The target is an acyl carrier protein from Streptomyces, a type of protein that holds growing acyl chains during biosynthesis. The site is a mostly helical surface where hydrophobic side chains lie among acidic and polar ones.

Target sequence: MGSQIVEEFTEAWLKDLLQSHFQIDPTKMEGAVRFSDLELDSIAVMELIVVIEEQTGIDVQESLLEKMNLDTTLAEAVAAVDQVLRMAGAATKNDA

The binder is a 125-residue nanobody, numbered sequentially rather than by an antibody scheme.

Starting sequence: EVQLVESGGGVVQPGRSLRLSCAASGFTFNRFAMHWVRQAPGKGLEWIGNIYIRGSTSYNPSLKSLVTISRDDSTNTLYLQMNSLRAEDTAIYYCARLIYPYKDLIRRGGPSNYWGKGTLVTVSS

This is the structural model for those sequences.
């Protein structure tokens, strides 16, 4: 039950990052659209991964480098990022 | 558009505590990491720390024991708690929404980076 709330947040969040940082038209952001169809190049996809790390504080590179490339659909990217956030959220304590 | 408005500054005695606030508007606050940065008279910008979208924090090591950053996503407000203030903590304190925060080099100009106008804290000795 609680996991659906996290997935909805992740989708809205990633779309906001794409719009605000990469200037992507939100009407183009359908789940089946690949990153290459949004006119992103490999450097832009790597930048997105860095931005995700800087906004979440989670080391995401190992989990996302193989899963996020130009052939990745937006739906697949949402699922991959959501999984990373869920795995980090399974930790029981904040590290101070 | 995006607006960040700091408040809570003023003149305080050494050793006292002070809490600064930053009211955010024009964007979905809970989707962004938020930062505090200060600039003492005649010096460059000094990064204080940040709070991530999930609420964890990272701090400048030299300030870690003196500051606490928190956020209230229901009121779109960022907070900086400062304790045991010293004369060298006199500075203009800024809240910022930064995409590329480099701790040794804070980039002011860049797409999607937004800064408040700052609030002055003066610690009189």
């Amino acid at each position: 039950m609680g996991s659906q709330i996290v997935e909805e947040f992740t989708e809205a969040w990633l779309k906001d990052l794409l719009q605000s940082h990469f200037q992507i038209d939100p009407t183009k952001m359908e789940g089946a659209v690949r990153f290459s169809d949004l006119e992103l190049d490999s450097i832009a996809v790597m930048e997105l991964i860095v931005v995700i790390e800087e906004q979440t504080g989670i080391d995401v590179q190992e989990s996302l480098l193989e899963k996020m490339n130009l052939d990745t659909t937006l739906a697949e990217a949402v699922a991959a990022v959501d999984q990373v956030l869920r795995m980090a959220g399974a930790a029981t304590k904040n590290d101070a | 558009e995006v607006q960040l408005v700091e408040s809570g500054g003023g003149v305080v005695q050494p050793g006292r505590s002070l809490r600064l606030s930053c009211a955010a508007s024009g964007f979905t606050f809970n989707r962004f990491a938020m930062h505090w940065v200060r600039q003492a008279p005649g010096k460059g910008l000094e990064w204080i720390g940040n709070i991530y979208i999930r609420g964890s924090t990272s701090y400048n090591p030299s300030l870690k024991s003196l500051v606490t950053i928190s956020r209230d996503d229901s009121t779109n407000t960022l907070y900086l708690q400062m304790n045991s203030l010293r004369a060298e903590d006199t500075a203009i304190y800024y809240c910022a929404r930064l995409i590329y925060p480099y701790k040794d080099l804070i980039r002011r100009g860049g797409p999607s980076n937004y800064w408040g106008k700052g609030t002055l804290v003066t610690v009189s000795s």

All structures and binding outcomes here are computed, not measured.

At the start, all three binding loops touch the target. In CDR1, Arg31 lies against the target's Ala12, Trp13 and Asp16. In CDR2, Tyr52 and Ile53 cover the target's stretch from Glu54 to Gly57. In CDR3, Ile99, Tyr100 and Pro101 meet the target's His21, Glu47, Val51 and Glu54. Each step is made from, and compared with, the current lead, meaning the best design so far.

## Step 1: Position 52

Is it true that changing tyrosine 52 to tryptophan leaves binding unaffected?

No, predicted binding drops sharply. Tyr52 rests on the target's Glu54, Gln55, Thr56 and Gly57, where a helix runs into a loop. With tryptophan, no reliable bound arrangement emerges, perhaps because the larger ring does not fit there.

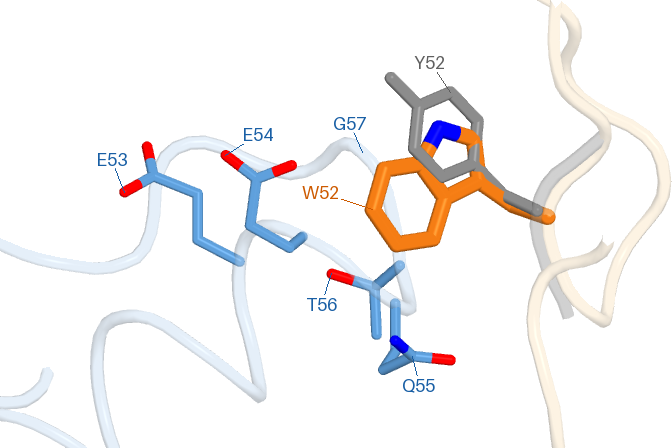
Tyrosine 52 (gray) to tryptophan (orange), overlaid on the earlier pose, with target residues Glu53 to Gly57 in blue. In every panel, a dashed line is a polar contact in that particular model; only those that persist from model to model count as bonds in the text.

## Step 2: Position 56

Is binding diminished by changing serine 56 to arginine?

No, it is predicted to stay about the same. Ser56 in CDR2 only grazes the target's Thr56, whereas arginine lies against Gly57 and hydrogen-bonds to its backbone. The cost of ordering a flexible side chain may offset that contact. The starting design remains the current lead.

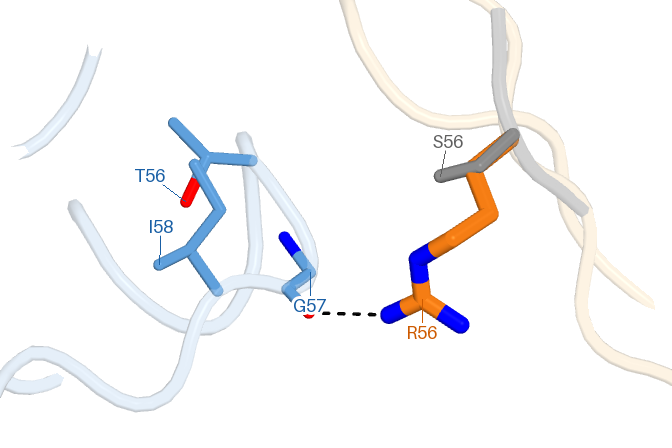
Serine 56 to arginine, beside the target's Thr56, Gly57 and Ile58.

## Step 3: Position 31

Does changing arginine 31 to tryptophan tend to improve or spoil binding?

It improves predicted binding, and this variant becomes the current lead. Tryptophan gives up a salt bridge to the target's Asp16 but keeps the packing against Ala12, Trp13 and Asp16 and the backbone hydrogen bond to Trp13. It also reaches the target's Phe9, suggesting that covering this aromatic patch is worth more than pairing charges. Elsewhere, the binder's Ser112 gains contact with the target's His21.

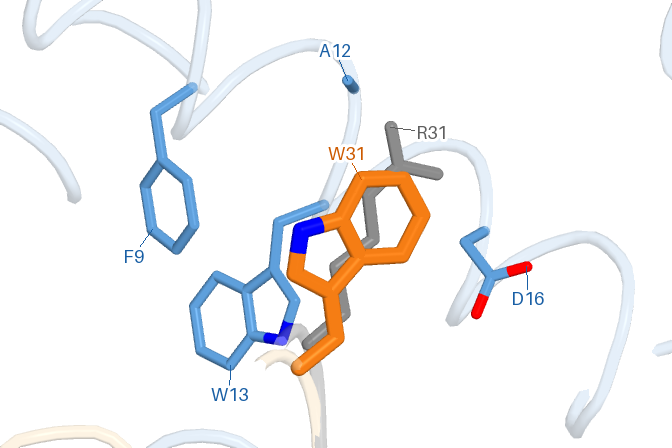
Arginine 31 to tryptophan, with the target's Phe9, Ala12, Trp13 and Asp16.

## Step 4: Position 52

Does changing tyrosine 52 to asparagine make the binder stick better?

No, computed binding is far worse, and the binder cannot be placed with confidence. A short polar amide probably cannot replace the broad ring that covers the target from Glu54 to Gly57.

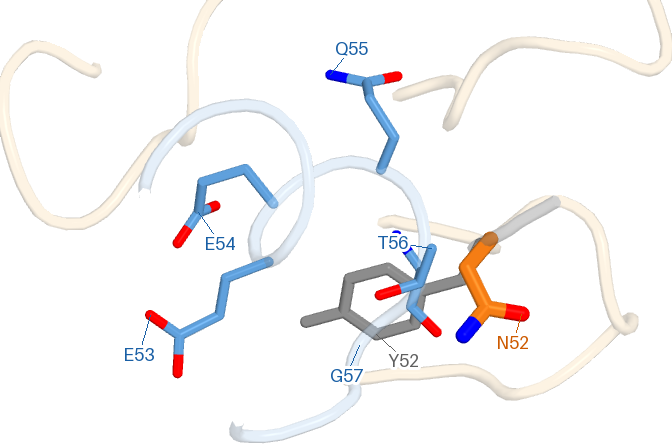
Tyrosine 52 to asparagine, overlaid on the earlier pose beside target residues Glu53 to Gly57.

## Step 5: Positions 31, 99 and 101

What is the likely effect of changing tryptophan 31 to arginine, isoleucine 99 to threonine and proline 101 to aspartate?

A large loss is predicted, with no convincing complex. In the current lead, Trp31 covers the target's aromatic patch, Ile99 touches its His21 and Val51, and Pro101 its Val50 and Glu54. All three replacements are more polar, and aspartate may repel Glu54, but their effects cannot be separated here.

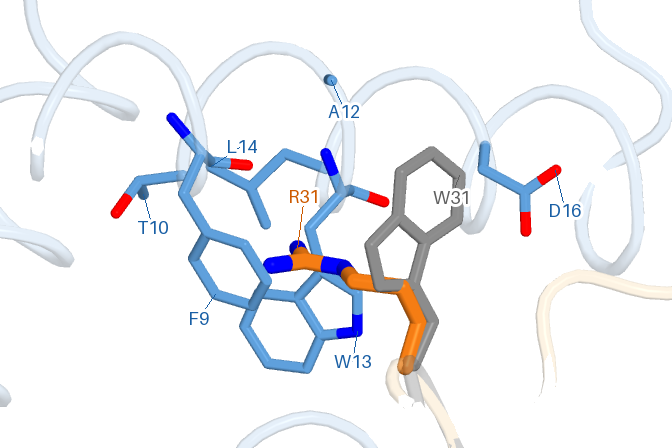
Tryptophan 31 to arginine, overlaid on the earlier pose near the target's Phe9, Ala12, Trp13 and Asp16.

## Step 6: Position 31

Is the tryptophan 31 to isoleucine variant predicted to bind more strongly?

No, it is predicted to bind more weakly. Isoleucine keeps the backbone hydrogen bond and touches the target's Phe9, Trp13 and Asp16, but misses Ala12. The binder's Ser112 also loses its hydrogen bond and packing with the target's His21. Hydrophobicity alone seems insufficient without the breadth of tryptophan's ring.

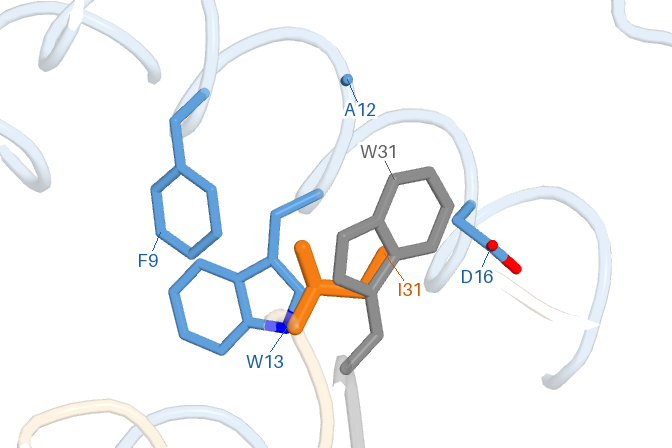
Tryptophan 31 to isoleucine, with the target's Phe9, Ala12, Trp13 and Asp16.

## Step 7: Position 52

Would changing tyrosine 52 to glutamate leave binding unaffected?

No, modelled binding falls steeply, and the binder's placement becomes uncertain. Glutamate removes the ring that covers the end of the target's helix and would put a negative charge near its Glu54. Either could contribute.

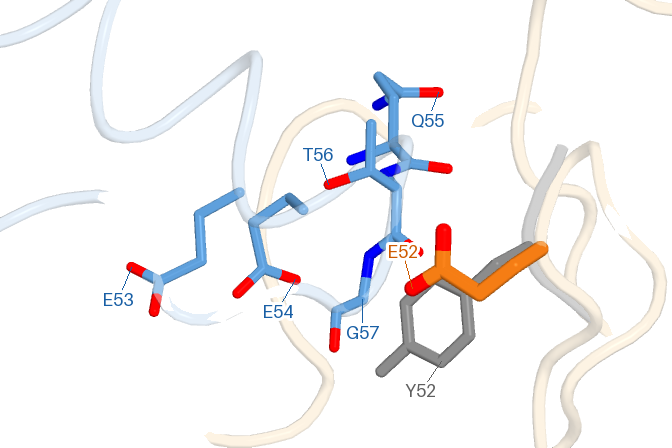
Tyrosine 52 to glutamate, overlaid on the earlier pose beside target residues Glu53 to Gly57.

## Step 8: Positions 31, 52 and 54

Is binding diminished by changing tryptophan 31 to serine, tyrosine 52 to arginine and arginine 54 to serine?

Yes, predicted binding is greatly diminished, with no dependable bound structure. The aromatic rings at 31 and 52 disappear together, along with the CDR2 arginine that leans on the target's Ile58. Lost packing is a plausible cause, though no single change can be blamed.

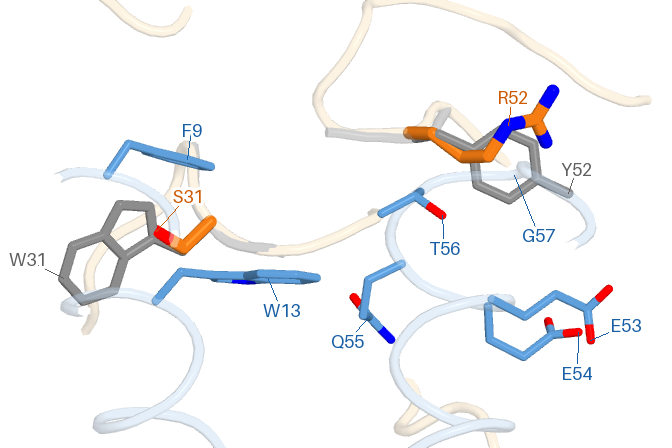
Tyrosine 52 to arginine and tryptophan 31 to serine, overlaid on the earlier pose with the target's Phe9, Trp13 and Glu53 to Gly57.

## Step 9: Position 31

Does changing tryptophan 31 to lysine tend to help or spoil binding?

It spoils predicted binding and leaves the bound geometry in doubt. Lysine could in principle pair with the target's Asp16, but its slender chain is probably a poor substitute for a ring spread over Phe9, Ala12 and Trp13.

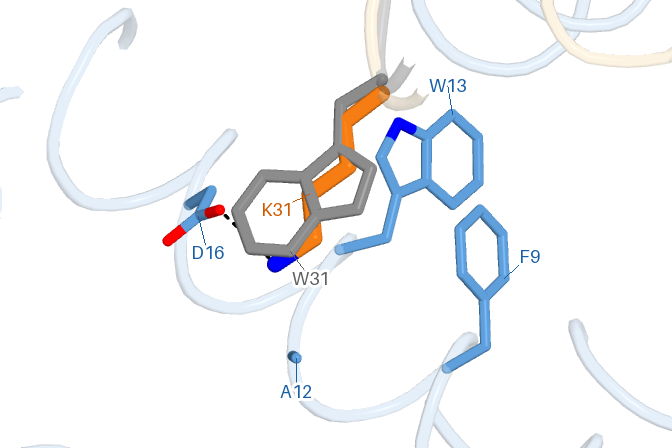
Tryptophan 31 to lysine, with the target's Phe9, Ala12, Trp13 and Asp16.

## Step 10: Position 98

Does changing leucine 98 to phenylalanine make the binder hold on better?

Yes, computed binding improves, and Phe98 joins Trp31 in the current lead. This CDR3 position makes a backbone hydrogen bond to the target's Gln55 with either side chain, so the contacts do not explain the gain.

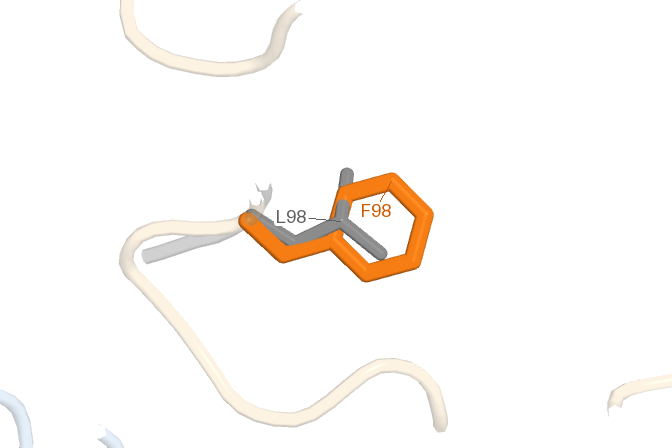
Leucine 98 to phenylalanine, with no target residue near enough to be drawn.

## Step 11: Positions 31, 56 and 102

What is the likely effect of changing tryptophan 31 to arginine, serine 56 to arginine and tyrosine 102 to aspartate?

A large loss is expected, and no trustworthy complex emerges. Beforehand, Ser56 only brushes the target's Thr56, and Tyr102 in CDR3 has no lasting target contact. Removing Trp31 from the aromatic patch is therefore the natural suspect, although this step does not isolate it.

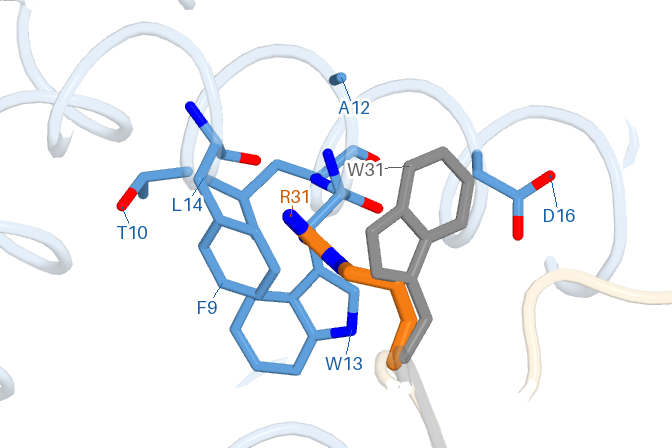
Tryptophan 31 to arginine, overlaid on the earlier pose near the target's Phe9, Ala12, Trp13 and Asp16.

## Step 12: Position 112

Is the serine 112 to alanine variant predicted to bind more strongly?

No, its predicted binding is weaker. Ser112 in CDR3 hydrogen-bonds to the target's His21, which alanine scarcely reaches. Since the two side chains differ only by a hydroxyl, that small polar contact appears to matter.

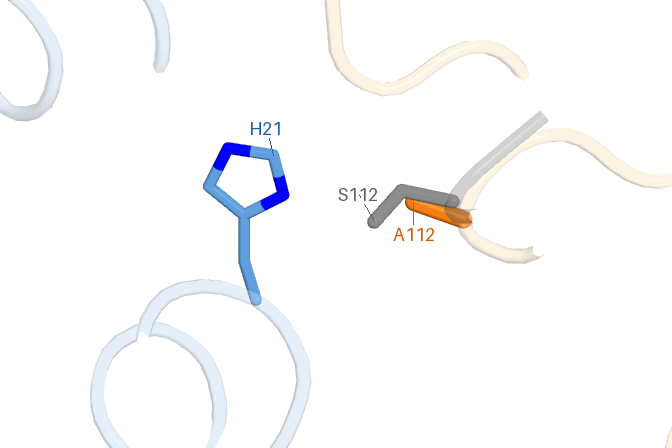
Serine 112 to alanine, beside the target's His21.

## Step 13: Positions 31, 50 and 108

Is binding unaffected by changing tryptophan 31 to methionine, asparagine 50 to aspartate and arginine 108 to glycine?

No, it is predicted to drop sharply. Methionine keeps the target's Phe9, Ala12 and Trp13 but loses Asp16. In CDR2, Asp50 puts a negative charge beside the target's Glu54, which asparagine only skims. In CDR3, Gly108 forfeits a salt bridge to the target's Glu47, and Pro101 comes away from Glu54. A poorer charge match with this acidic surface may account for part of the combined loss.

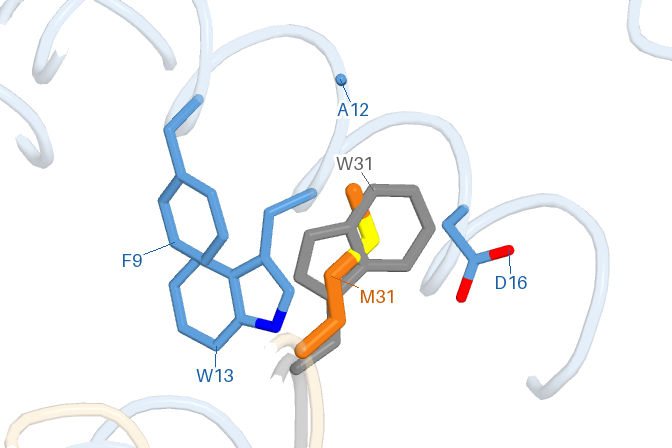
Tryptophan 31 to methionine, with the target's Phe9, Ala12, Trp13 and Asp16.

## Step 14: Position 31

Is binding diminished by changing tryptophan 31 to arginine alone?

Yes, computed binding is greatly diminished, presumably because the ring no longer covers the target's Phe9 and Trp13. The binder has no reliable placement, although the starting design has one with the same arginine, a difference the contacts leave unexplained. This change alone could account for the loss in step 11.

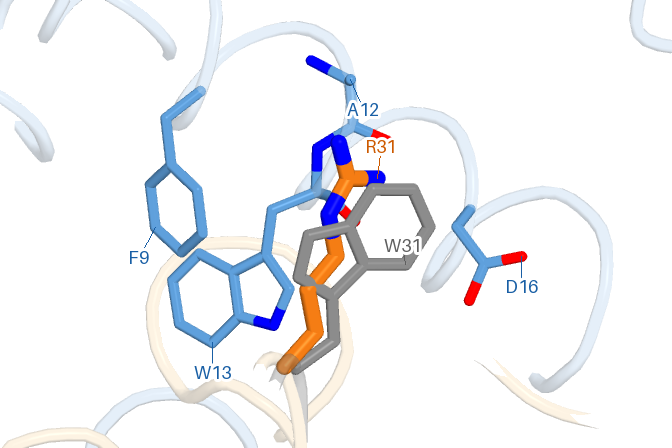
Tryptophan 31 to arginine, overlaid on the earlier pose with the target's Phe9, Ala12, Trp13 and Asp16.

## Step 15: Positions 32, 33 and 99

Does changing phenylalanine 32 to serine, alanine 33 to glutamine and isoleucine 99 to tyrosine improve or spoil binding?

It badly spoils predicted binding, leaving no clear bound arrangement. In the current lead, Phe32 hardly meets the target, but Ala33 and Ile99 both make backbone hydrogen bonds to its Gln55, and Ile99 sits against His21 and Val51. Larger side chains may crowd these close contacts, while losing Phe32 could unsettle CDR1.

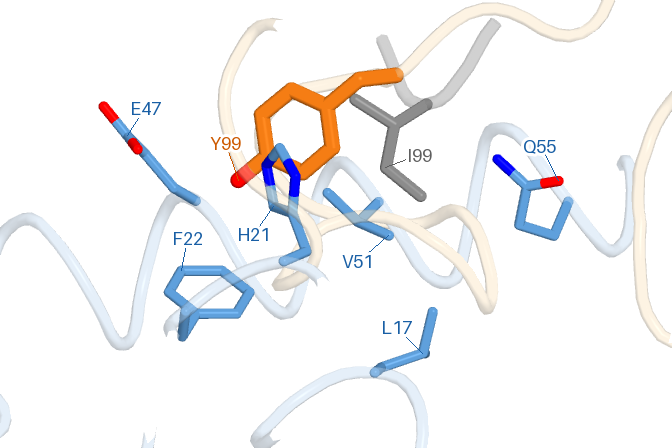
Isoleucine 99 to tyrosine, overlaid on the earlier pose near the target's His21, Glu47, Val51 and Gln55.

## Step 16: Position 101

Does changing proline 101 to isoleucine make the binder stick better?

No, modelled binding is far worse. Proline's packing against the target's Val50 and Glu54 gives way to a backbone hydrogen bond to Glu54, and the binder's Tyr100 loses its hydrogen bond to the target's His21. Proline's rigid ring may hold CDR3 in a shape that suits this helix.

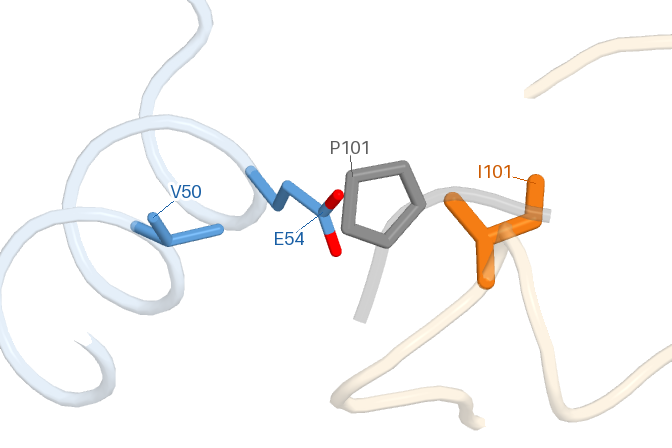
Proline 101 to isoleucine, with the target's Val50 and Glu54.

## Step 17: Position 101

What is the likely effect of changing proline 101 to asparagine?

A large loss is predicted, with no credible placement on the target. A hydrophobic and a polar replacement both fare poorly, which suggests that proline's shape is what counts beside the target's Val50 and Glu54.

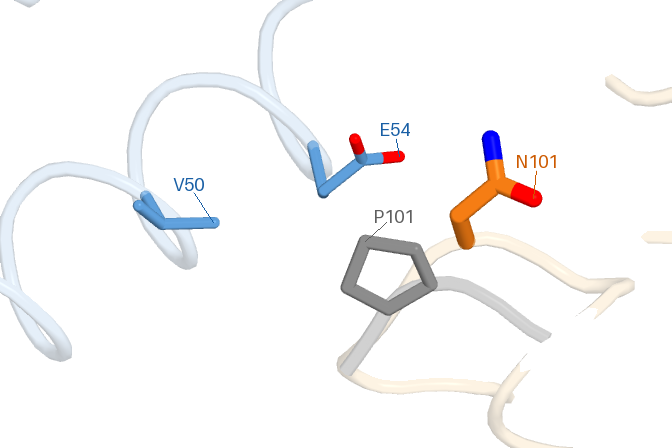
Proline 101 to asparagine, with the target's Val50 and Glu54.

## Step 18: Positions 31, 53 and 100

Is stronger binding predicted on changing tryptophan 31 to lysine, isoleucine 53 to leucine and tyrosine 100 to leucine?

No, predicted binding is much weaker, and the complex is poorly defined. In the current lead, Ile53 nestles among the target's Phe9, Trp13, Gln55 and Thr56, where leucine's different branching may fit less well. Leu100 cannot make tyrosine's side-chain hydrogen bonds to the target's His21 and Glu47. Lys31 is unfavorable alone, and the shares of the other two are unknown.

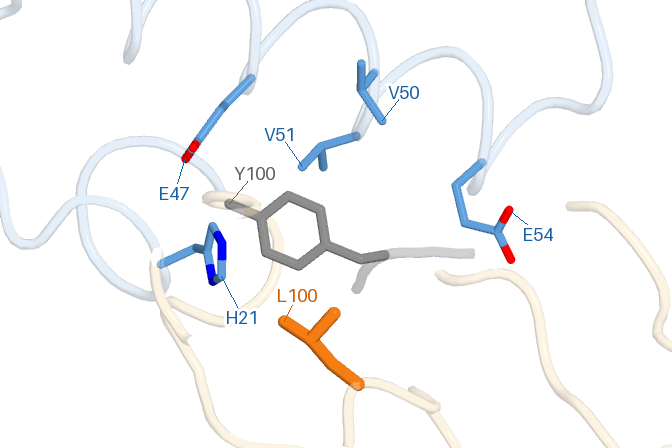
Tyrosine 100 to leucine, overlaid on the earlier pose with the target's His21, Glu47, Val50, Val51 and Glu54.

## Step 19: Positions 56, 98 and 102

Is it true that changing serine 56 to arginine, phenylalanine 98 to leucine and tyrosine 102 to aspartate leaves binding unaffected?

No, predicted binding rises, and all three changes enter the current lead. Where serine only grazes the target's Thr56, Arg56 hydrogen-bonds to the backbone of Gly57 and lies against Gly57, Asn94 and Ala96. Leu98 keeps the backbone bond to the target's Gln55, and position 102 still has no stable contact.

Other CDR3 contacts shift. The binder's Lys103 gains a salt bridge to the target's Glu54 as Pro101 leaves that residue, and Tyr100 trades the target's His21 for Val50 and Glu54. Arg56 alone is neutral in step 2, and Leu98 trails Phe98 in step 10, so the gain may depend on the combination.

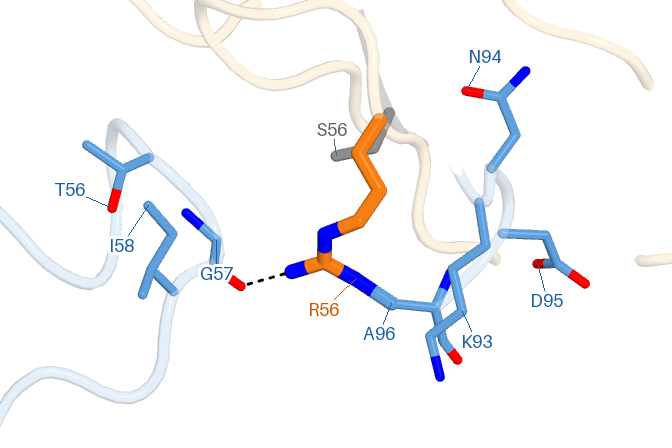
Serine 56 to arginine, with target residues Thr56 to Ile58 and Lys93 to Ala96.

## What the target wants

The best design overall comes from step 19 and differs from the start by Trp31, Arg56 and Asp102. It is predicted to bind far better than the start, with moderate confidence in the modelled interface.

Final sequence: EVQLVESGGGVVQPGRSLRLSCAASGFTFNWFAMHWVRQAPGKGLEWIGNIYIRGRTSYNPSLKSLVTISRDDSTNTLYLQMNSLRAEDTAIYYCARLIYPDKDLIRRGGPSNYWGKGTLVTVSS

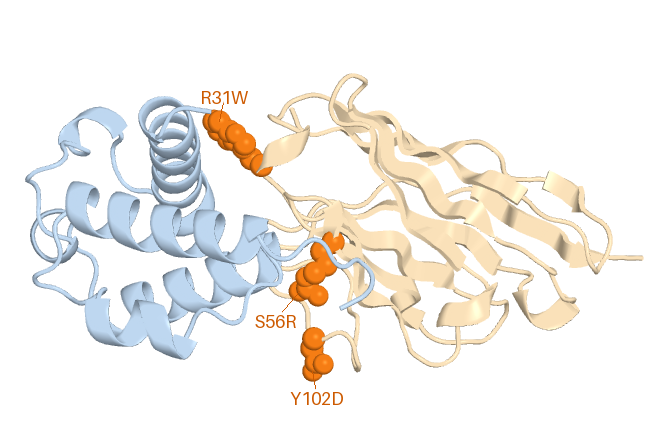
The whole final complex, with the target pale blue, the binder pale orange and the side chains that differ from the start as orange spheres.

The predictions favor a broad aromatic ring at binder position 31, over the target's Phe9 and Trp13, where tryptophan outperforms arginine, lysine and isoleucine. They favor tyrosine at 52 against the helix end, proline at 101, and serine's hydroxyl at 112 for the target's His21.

The target's Gln55 anchors backbone hydrogen bonds from the binder's Ala33, Ile53, Leu98 and Ile99, while Tyr100 bonds to the target's Glu47. Keeping a small residue at 33, branched hydrophobic ones at 53 and 99, and tyrosine at 100 looks prudent, though these are changed only in combinations. Around this core, the best design uses positive side chains: Arg56 reaches the target's tail, framework Lys64 pairs with its Asp95, and Lys103 with its Glu54.

The predictions argue against shrinking or charging position 31, replacing Tyr52 even with a larger ring, and giving up Pro101. Less certainly, they also disfavor acidic side chains that directly face the target's Glu54.